# Side-chain choices in a minibinder for an Acinetobacter excinuclease ATPase subunit

The target is an excinuclease ATPase subunit from Acinetobacter, possibly just one domain of it. The binder is an 84-residue helical minibinder.

Target sequence: MLFKNICAVAVLSLGAIASAQAADRMYDFKFQEAVNRAVADGVLDGSVKFYLAGTKSGGKVIEKGLVTNKKTNGFAKSAESSCDHVLRSALIQFQNTAKANGANAVTNLVSFYKSNETRSMTTYQCAKGTALAGVALKGDLVKF

Starting binder sequence: MSEYERAMAGLKNPRRARLAVAVFQKYRSLPDPAEAVQAFFEFWLDLDADDRFVTDEESREFFDDLELLDAILARWLAERRREQ

Predicted starting complex, target first:
Amino acid sequence: MLFKNICAVAVLSLGAIASAQAADRMYDFKFQEAVNRAVADGVLDGSVKFYLAGTKSGGKVIEKGLVTNKKTNGFAKSAESSCDHVLRSALIQFQNTAKANGANAVTNLVSFYKSNETRSMTTYQCAKGTALAGVALKGDLVKF
Amino acid sequence: MSEYERAMAGLKNPRRARLAVAVFQKYRSLPDPAEAVQAFFEFWLDLDADDRFVTDEESREFFDDLELLDAILARWLAERRREQ
Repeated sequence: MLFKNICAVAVLSLGAIASAQAADRMYDFKFQEAVNRAVADGVLDGSVKFYLAGTKSGGKVIEKGLVTNKKTNGFAKSAESSCDHVLRSALIQFQNTAKANGANAVTNLVSFYKSNETRSMTTYQCAKGTALAGVALKGDLVKF
Repeated sequence: MSEYERAMAGLKNPRRARLAVAVFQKYRSLPDPAEAVQAFFEFWLDLDADDRFVTDEESREFFDDLELLDAILARWLAERRREQ
């Protein structure tokens, strides 16, 4: 049968979809694109640069291994939209803390879901369930 | 105390558990269960806000609780929809 274009969220059957979405739907989204959108929208001011692990070396480490957890309302929203929103919350926390501590970059960023480091040079992980989206990042505050 | 409230009381963080139960009790009676879930997360997110960096154990606990809470509410929503 033909699927409608809005079927994923609007078609919640009692057993199969609820069970399959009970937890742990993990997504990988492009990190630099998300950062660029956040700067373009004025959510980030561009004064602090963000680098996934393996993409930038050097600088003076101000603070090492900071972990943030963020969550947002994802009910009846796409994973892409809700995950983009929650990533912005994490980046804002890093930006504000970096500026307060004399750092101008966050480096060695990894996804840190349930305290497991996942290294990617291009993506971040977002967990999306039925109603919540969450992002964990671990990174270093650095001055270049 | 319903099975859902008992399940929420089992979140690993005791403050988060108490908050989830209280907010659920506030909104569980709304006639539209989807609106109840929406209202729960809007209010609960404001009350469970945290702008500090965390330890590795706190981060693990956070996602374990988030995953469990989402599953509890998804199950409650499915049950309420069957009852309509």

The site centres on target strand residues Leu66 to Asn73 and Leu132 to Ala136. Around them lie a helix bearing Gln93, Phe94 and Thr97, and loops bearing Phe75, Phe112 to Ser115, and Gly129 to Ala131. The starting binder meets this surface with helix 3, helix 4 and the loop between them.

All structures and outcomes here are computed predictions, not laboratory measurements. Each variant is made from, and compared with, the best design so far, called the parent.

## 1. Ser59Phe

Compared with the parent, does Ser59Phe improve predicted binding?

Prediction: No, binding declines sharply.

Ser59, in binder helix 4, hydrogen-bonds to target Asn69. With phenylalanine there, the binder cannot be placed reliably on the target. The ring cannot make that bond and probably crowds a snug, polar spot.

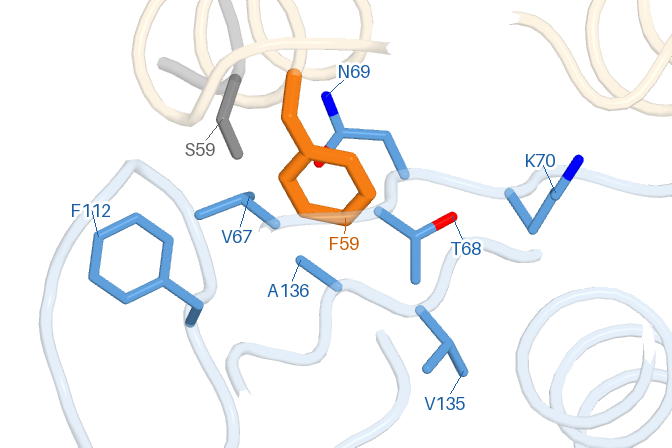
Ser59Phe laid onto the parent's pose, with the old side chain gray, the new one orange, and target residues including Val67, Asn69 and Phe112 blue. Each close-up shows one of several predicted models, with close polar atoms joined by dashes; the text follows the consensus of the predictions, so the two can differ.

## 2. Ala34Ile

Does Ala34Ile disrupt the binder's modelled association with the target?

Prediction: No, association is essentially unaffected.

Both side chains rest against target Phe75 from helix 3, while binder Phe63 loses contact with target Asn69 in the variant. There seems to be room for a larger residue, but no reward for it.

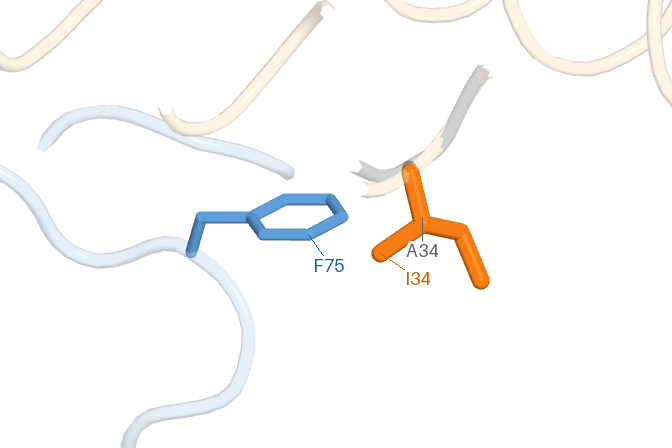
Ala34Ile beside target Phe75, with the parent laid onto the variant's pose.

## 3. Phe63Leu + Glu67Lys

Is Phe63Leu + Glu67Lys expected to increase affinity?

Prediction: No; a large decrease is expected.

In the parent's helix 4, Phe63 lies against target Asn69, Tyr113, Lys114 and Gly134 to Ala136. Binder Glu67 forms a salt bridge with target Lys114, though it also sits near the like-charged target Asp24. The variant has no dependable pose. Leucine may underfill the aromatic site, and the new lysine may repel Lys114, but the two effects cannot be separated.

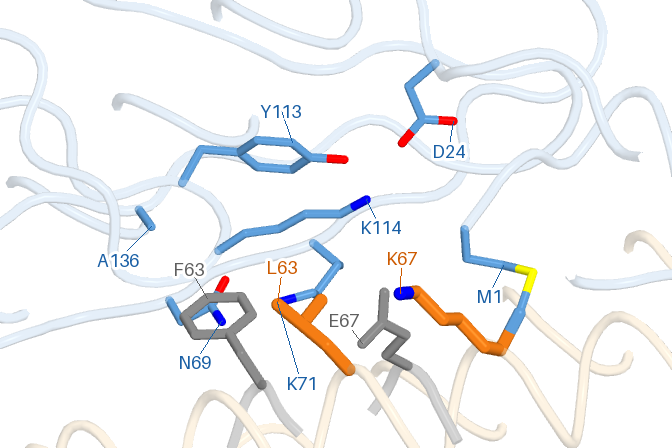
Phe63Leu + Glu67Lys among target residues including Asp24, Tyr113, Lys114 and Ala136.

## 4. Ser59Leu + Asp70Gln

Does Ser59Leu + Asp70Gln improve on the parent's computed binding?

Prediction: No, binding falls steeply.

Both mutations replace hydrogen-bonding residues in helix 4. Ser59 bonds to target Asn69, and Asp70 to the backbone of target Thr130, Ala131 and Leu132. The variant's placement is uncertain. Leucine has no polar group, and glutamine is longer than aspartate and uncharged, so either could be responsible.

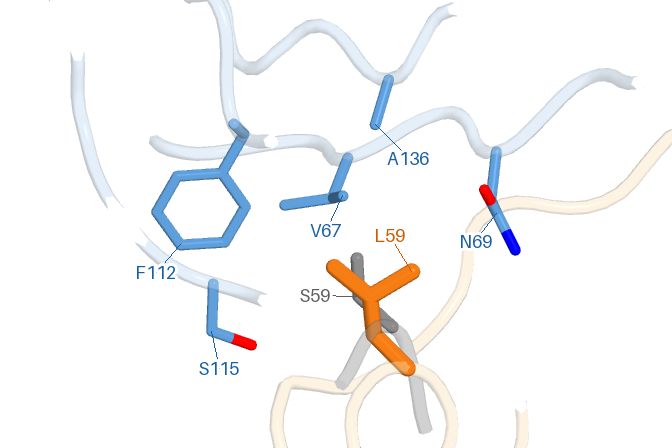
Ser59Leu with target Val67, Asn69, Phe112, Ser115 and Ala136.

## 5. Phe53Val

Is Phe53Val predicted to disrupt association?

Prediction: Yes, association is severely disrupted.

From the binder's loop, Phe53 touches both a target strand (Leu66, Val67, Thr68) and a target helix (Gln93, Phe94, Thr97). No convincing complex emerges with valine. Although also hydrophobic, it is probably too short to fill the space between strand and helix.

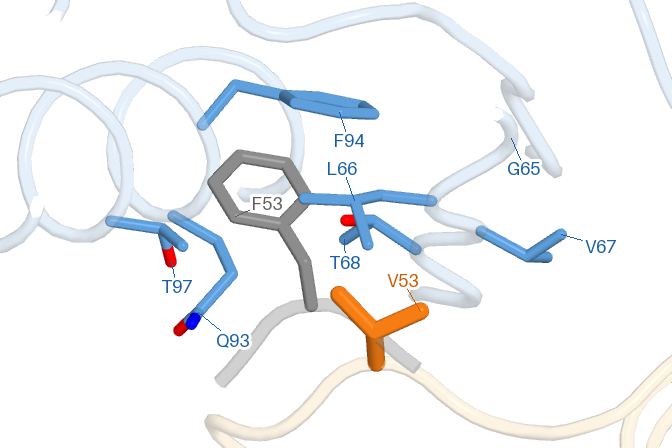
Phe53Val among target residues including Leu66, Thr68, Gln93, Phe94 and Thr97.

## 6. Val54Tyr + Asp56Phe

Is higher affinity expected from Val54Tyr + Asp56Phe?

Prediction: No; little change is expected.

Binder loop residue 54 keeps its backbone hydrogen bond with target Val67, while its side-chain contact shifts from Val67 to Asn69. In helix 4, Phe56 retains the aspartate's contact with target Phe112 and its backbone bond to Ser115, and also reaches target Val67 and Lys138. Bonds made through the backbone can survive a change of side chain, which may explain the tolerance.

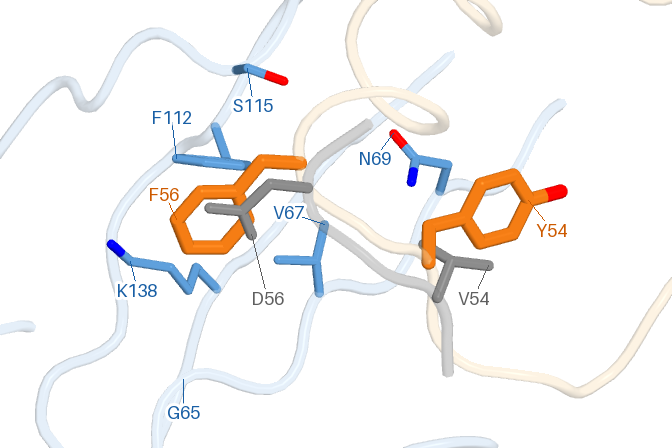
Val54Tyr + Asp56Phe near target Val67, Asn69, Phe112, Ser115 and Lys138.

## 7. Arg60Asp

Against the parent, does Arg60Asp show improved binding in the model?

Prediction: No, binding is on a par.

Arg60 in helix 4 leans on target Lys114 and Ser115. Aspartate still touches Lys114 and hydrogen-bonds to both the side chain and backbone of Ser115. Binder Glu67 also gains a bond to target Tyr113. The contacts do not explain why these additions bring no benefit.

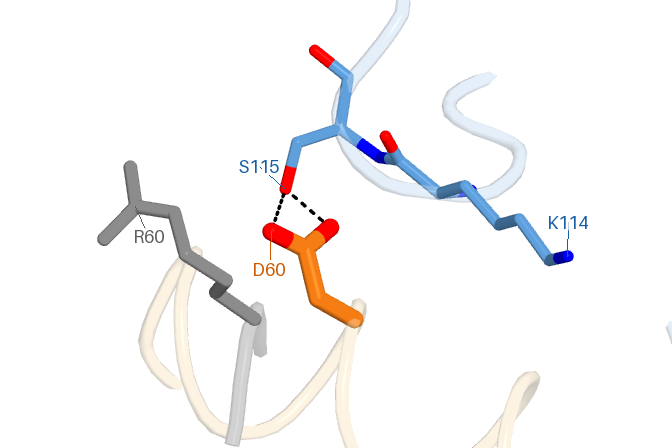
Arg60Asp beside target Lys114 and Ser115.

## 8. Asp70Lys

Does Asp70Lys disrupt the computed association?

Prediction: Yes, association is badly disrupted.

Binder Asp70 nestles against target Gly129 and Thr130 and bonds to the backbone from Thr130 to Leu132. With lysine, the binder finds no trustworthy position. A short carboxylate suits a row of backbone NH groups, whereas a long, positive side chain cannot accept their hydrogen bonds, a likely reason for the loss.

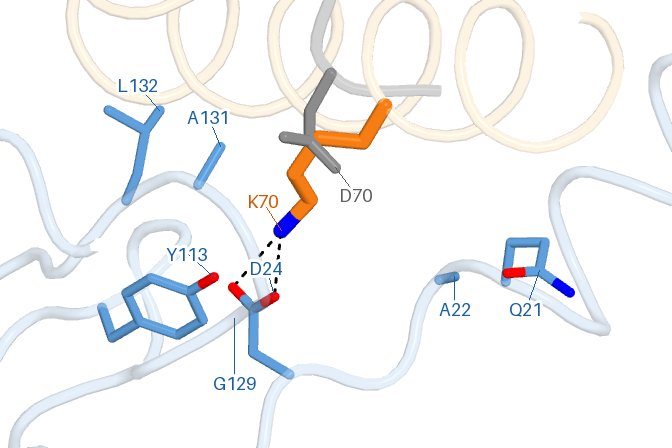
Asp70Lys near target residues including Asp24, Gly129, Ala131 and Leu132.

## 9. Gln38Tyr + Ser59Phe

Is Gln38Tyr + Ser59Phe expected to raise affinity?

Prediction: No; a steep drop is expected.

In the parent, Gln38 in helix 3 hydrogen-bonds to target Asn73, and Ser59 to target Asn69. The variant's complex is too uncertain to interpret. Ser59Phe is very damaging alone, so this pair says little about tyrosine at position 38.

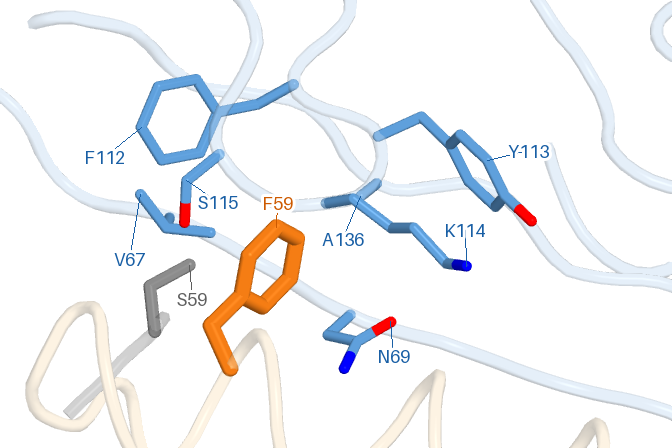
Ser59Phe amid target residues including Val67, Asn69, Phe112 and Ser115.

## 10. Val54Arg + Leu77Ala

Does Val54Arg + Leu77Ala have better predicted binding than the parent?

Prediction: No, binding declines.

Binder Arg54 keeps the backbone pairing with target Val67 but trades valine's packing there for a hydrogen bond to the backbone of target Asn69. In helix 4, Ala77 still touches target Phe75, as leucine does, while binder Asp70 stops packing against target Thr130. Reduced hydrophobic contact at either mutated position could account for the decline.

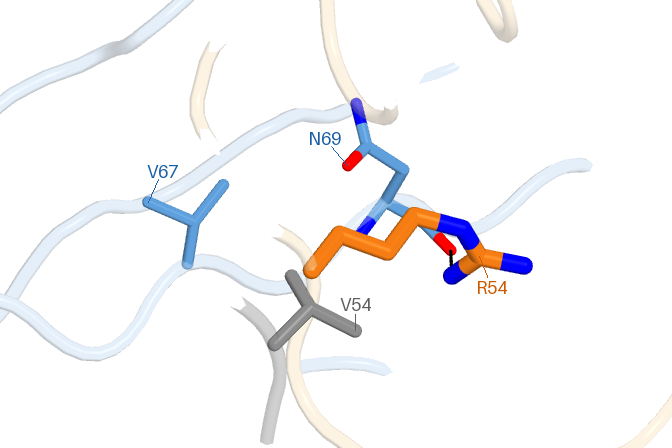
Val54Arg alongside target Val67 and Asn69.

## 11. Phe62Tyr + Asp70Met

Does Phe62Tyr + Asp70Met disrupt association in the model?

Prediction: Yes, association is strongly disrupted.

Phe62 in helix 4 lies against target Asn69 and Lys71, and tyrosine adds a hydroxyl to that ring. Methionine removes the carboxylate that holds the target backbone around Ala131. No reliable arrangement results. Asp70Lys makes position 70 the natural suspect, but the tyrosine may contribute.

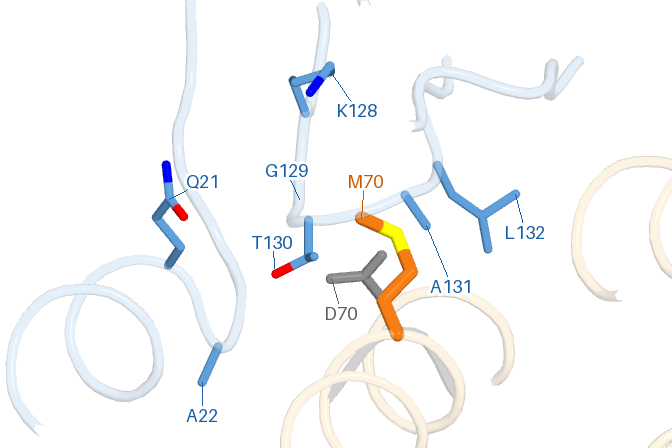
Asp70Met laid onto the parent's pose, near target Gly129, Thr130, Ala131 and Leu132.

## 12. Arg52Gln + Arg82Lys

Is Arg52Gln + Arg82Lys expected to increase affinity?

Prediction: Yes, an increase is expected.

Binder loop residue 52 bonds through its backbone to target Gln93 before and after, and residue 82 in helix 4 has no lasting target contact in either form. Elsewhere, binder Leu69 gains contact with target Leu132, and binder Asp51 loses its salt bridge to target Lys70. These contacts do not clearly explain the gain. Both mutations are carried forward in the new parent.

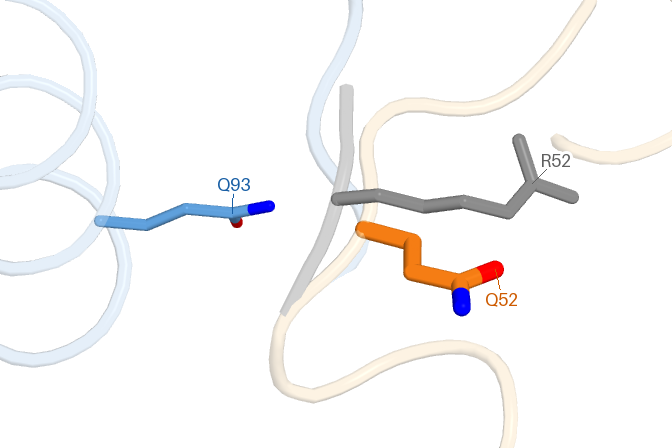
Arg52Gln next to target Gln93.

## 13. Phe62Trp + Glu79Met

Compared with the parent, does Phe62Trp + Glu79Met improve modelled binding?

Prediction: No, binding declines greatly.

Binder Trp62 touches target Asn69, Lys70 and Lys71, just as Phe62 does in this parent. Position 79 in helix 4 makes no consistent target contact either way. Binder Leu69 loses target Leu132, while binder Ala71 gains target Gln21. The larger ring may nudge helix 4 out of place, although neither mutation is tested alone.

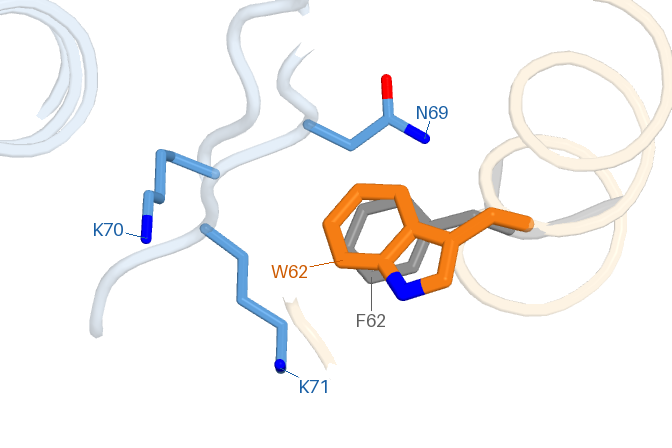
Phe62Trp with target Asn69, Lys70 and Lys71.

## 14. Phe41Leu

Does Phe41Leu disrupt the predicted association?

Prediction: No, association is strongly promoted.

In this parent, Phe41 in helix 3 contacts target Lys71, Thr72 and Asn73. Leucine keeps Asn73 and otherwise meets the more hydrophobic target Phe75, Ala131 and Leu132. Binder Leu45 also reaches Leu132, and binder Asp50 gains contact with target Lys70 and a bond to the Lys71 backbone. The smaller, branched side chain seems to let helix 3 seat better. This variant becomes the parent.

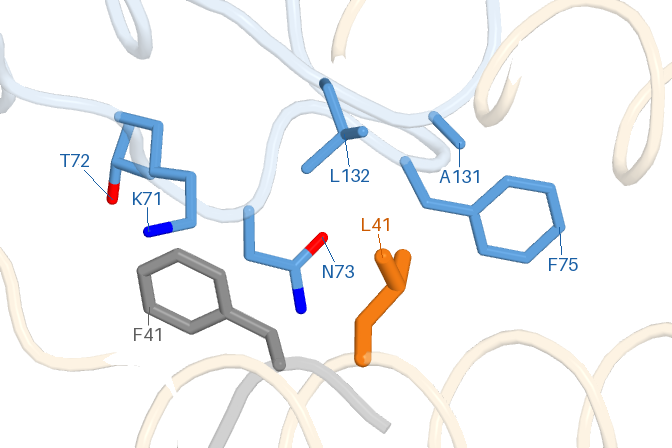
Phe41Leu among target Lys71, Thr72, Asn73, Phe75, Ala131 and Leu132.

## 15. Ala34Asp

Is a gain in affinity expected from Ala34Asp?

Prediction: No; affinity is expected to stay about level.

Aspartate touches target Phe75 as alanine does. With both a charged residue and isoleucine tolerated, binder position 34 probably lies at a partly exposed rim of the interface.

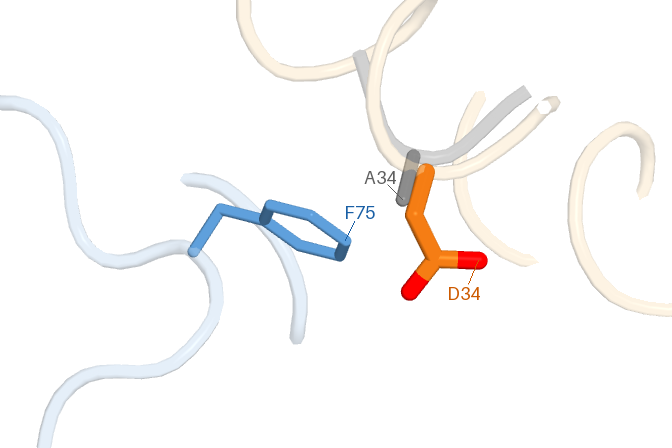
Ala34Asp beside target Phe75.

## 16. Ala7Tyr

Does Ala7Tyr improve computed binding over the parent?

Prediction: No, binding is comparable.

Ala7 in helix 1 only grazes target Leu14. Tyrosine settles against target Ile17, while binder Ser59 loses contact with target Phe112. The new contact lies outside the central strands and appears to bring no net advantage.

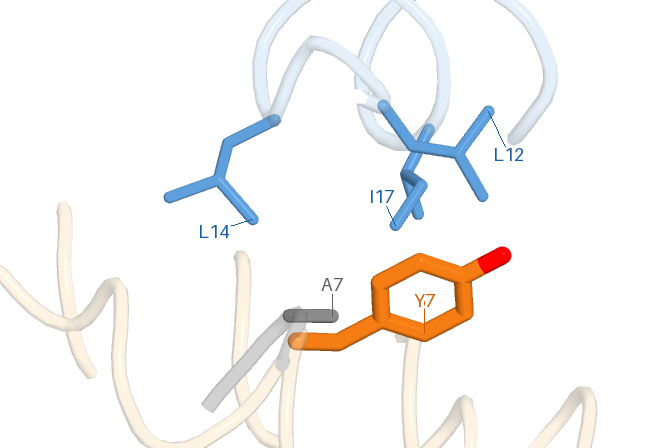
Ala7Tyr near target Leu12, Leu14 and Ile17.

## 17. Glu3Ile + Val37Trp

Is Glu3Ile + Val37Trp predicted to disrupt association?

Prediction: Yes, the disruption is large.

In helix 1, Ile3 loses the glutamate's hydrogen bond to target Ser13. In helix 3, Trp37 keeps valine's contact with target Phe75 and extends to Thr130 and Ala131. However, binder Ala34 loses target Phe75, binder Leu41 loses target Asn73, and binder Asp50 loses its bond to the target Lys71 backbone. Tryptophan may wedge helix 3 away, though the loss at position 3 could also matter.

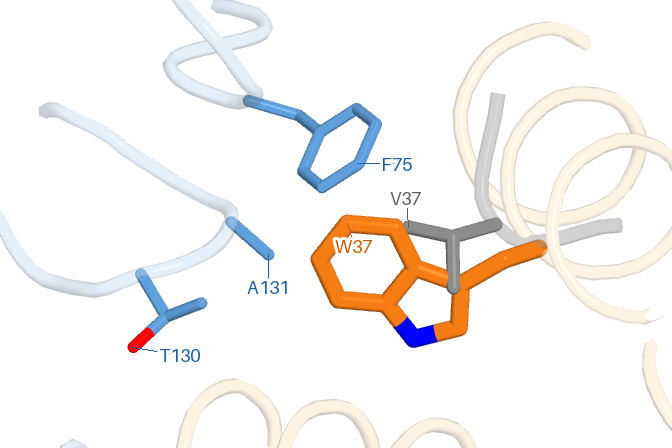
Val37Trp with target Phe75, Thr130 and Ala131.

## 18. Trp44Thr + Asp51Arg

Is Trp44Thr + Asp51Arg expected to strengthen affinity?

Prediction: No; a large decrease is expected.

Trp44 in helix 3 lies against target Lys71, a contact that threonine gives up. Binder loop residue Asp51 only brushes target Lys70 and Gln93, whereas Arg51 bonds to Gln93 through its backbone. Binder Asp48 and Asp50 both lose hydrogen bonds to Lys71, and binder Arg16 comes close to that like-charged residue. Lost aromatic packing and added positive charge near the target's lysines are both plausible causes.

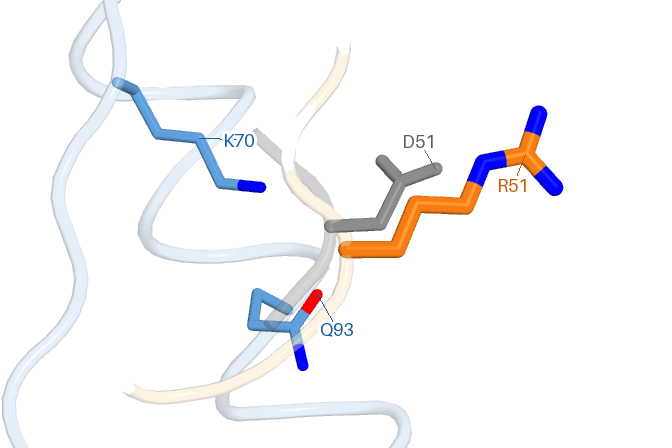
Asp51Arg near target Lys70 and Gln93.

## 19. Ser59Asn + Leu73Ile

Compared with the parent, does Ser59Asn + Leu73Ile improve predicted binding?

Prediction: Yes, binding improves.

Binder Ser59 bonds to target Asn69 and touches Phe112. Asparagine keeps the Asn69 bond, adds bonds to target Ser115 and the Phe112 backbone, and rests against target Val67. Further along helix 4, Ile73 packs against target Ala131, which leucine only skims. Binder Asp51 regains its salt bridge to target Lys70, while binder Asp50 loses contacts with Lys70 and Lys71. The richer polar network, the closer packing or both may be responsible. Both mutations are kept.

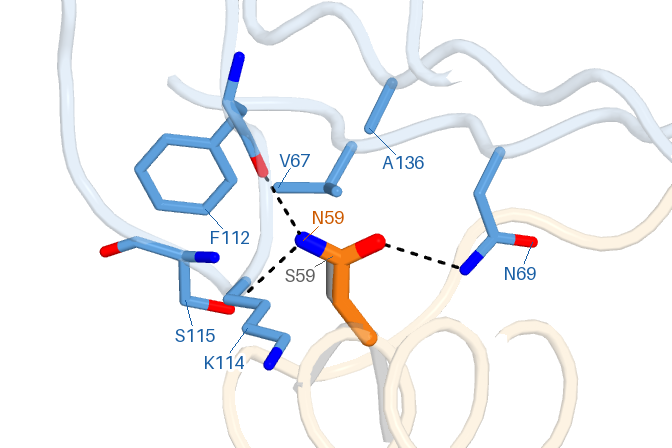
Ser59Asn among target residues including Val67, Asn69, Phe112 and Ser115.

## The best design

Variant 19 is the best of the series, and its predicted binding is far better than that of the starting binder. It carries Phe41Leu + Arg52Gln + Ser59Asn + Leu73Ile + Arg82Lys.

Final binder sequence: MSEYERAMAGLKNPRRARLAVAVFQKYRSLPDPAEAVQAFLEFWLDLDADDQFVTDEENREFFDDLELLDAIIARWLAERRKEQ

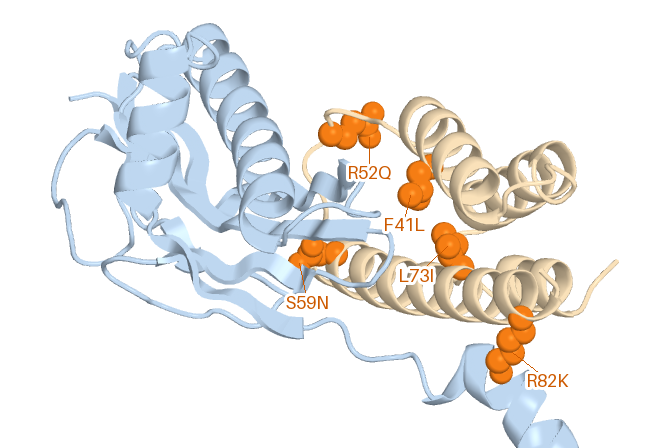
The whole final complex, with the target pale blue, the binder pale orange, and side chains that differ from the start as orange spheres.

## What this target wants from a binder

The predictions favor keeping two binder anchors: the aromatic Phe53, between the target's strand and its Gln93 helix, and the short, acidic Asp70, against the target backbone from Thr130 to Leu132. At binder position 41 they clearly prefer leucine to phenylalanine, facing target Phe75, Ala131 and Leu132. At position 59 they favor a compact hydrogen-bonding side chain for target Asn69, with asparagine doing best when paired with binder Ile73. Binder Gln52 and Lys82 are also favored as a pair, for no evident structural reason.

With less certainty, since the evidence comes from paired mutations, the predictions favor binder Trp44 and Phe62 against target Lys71, binder Phe63 and Glu67 beside target Tyr113 and Lys114, and acidic residues near target Lys70 and Lys71. Binder positions 7, 34 and 60 accept the substitutions tried without benefit, as do 54 and 56 when both become aromatic.

The predictions argue against shrinking binder Phe53, replacing the Asp70 carboxylate, or putting a bulky hydrophobic residue at 59. More tentatively, they disfavor tryptophan at 37 or 62, arginine at 51, and Val54Arg + Leu77Ala. Overall, they favor side chains matched to their site in size and polarity over those that simply touch more of the target.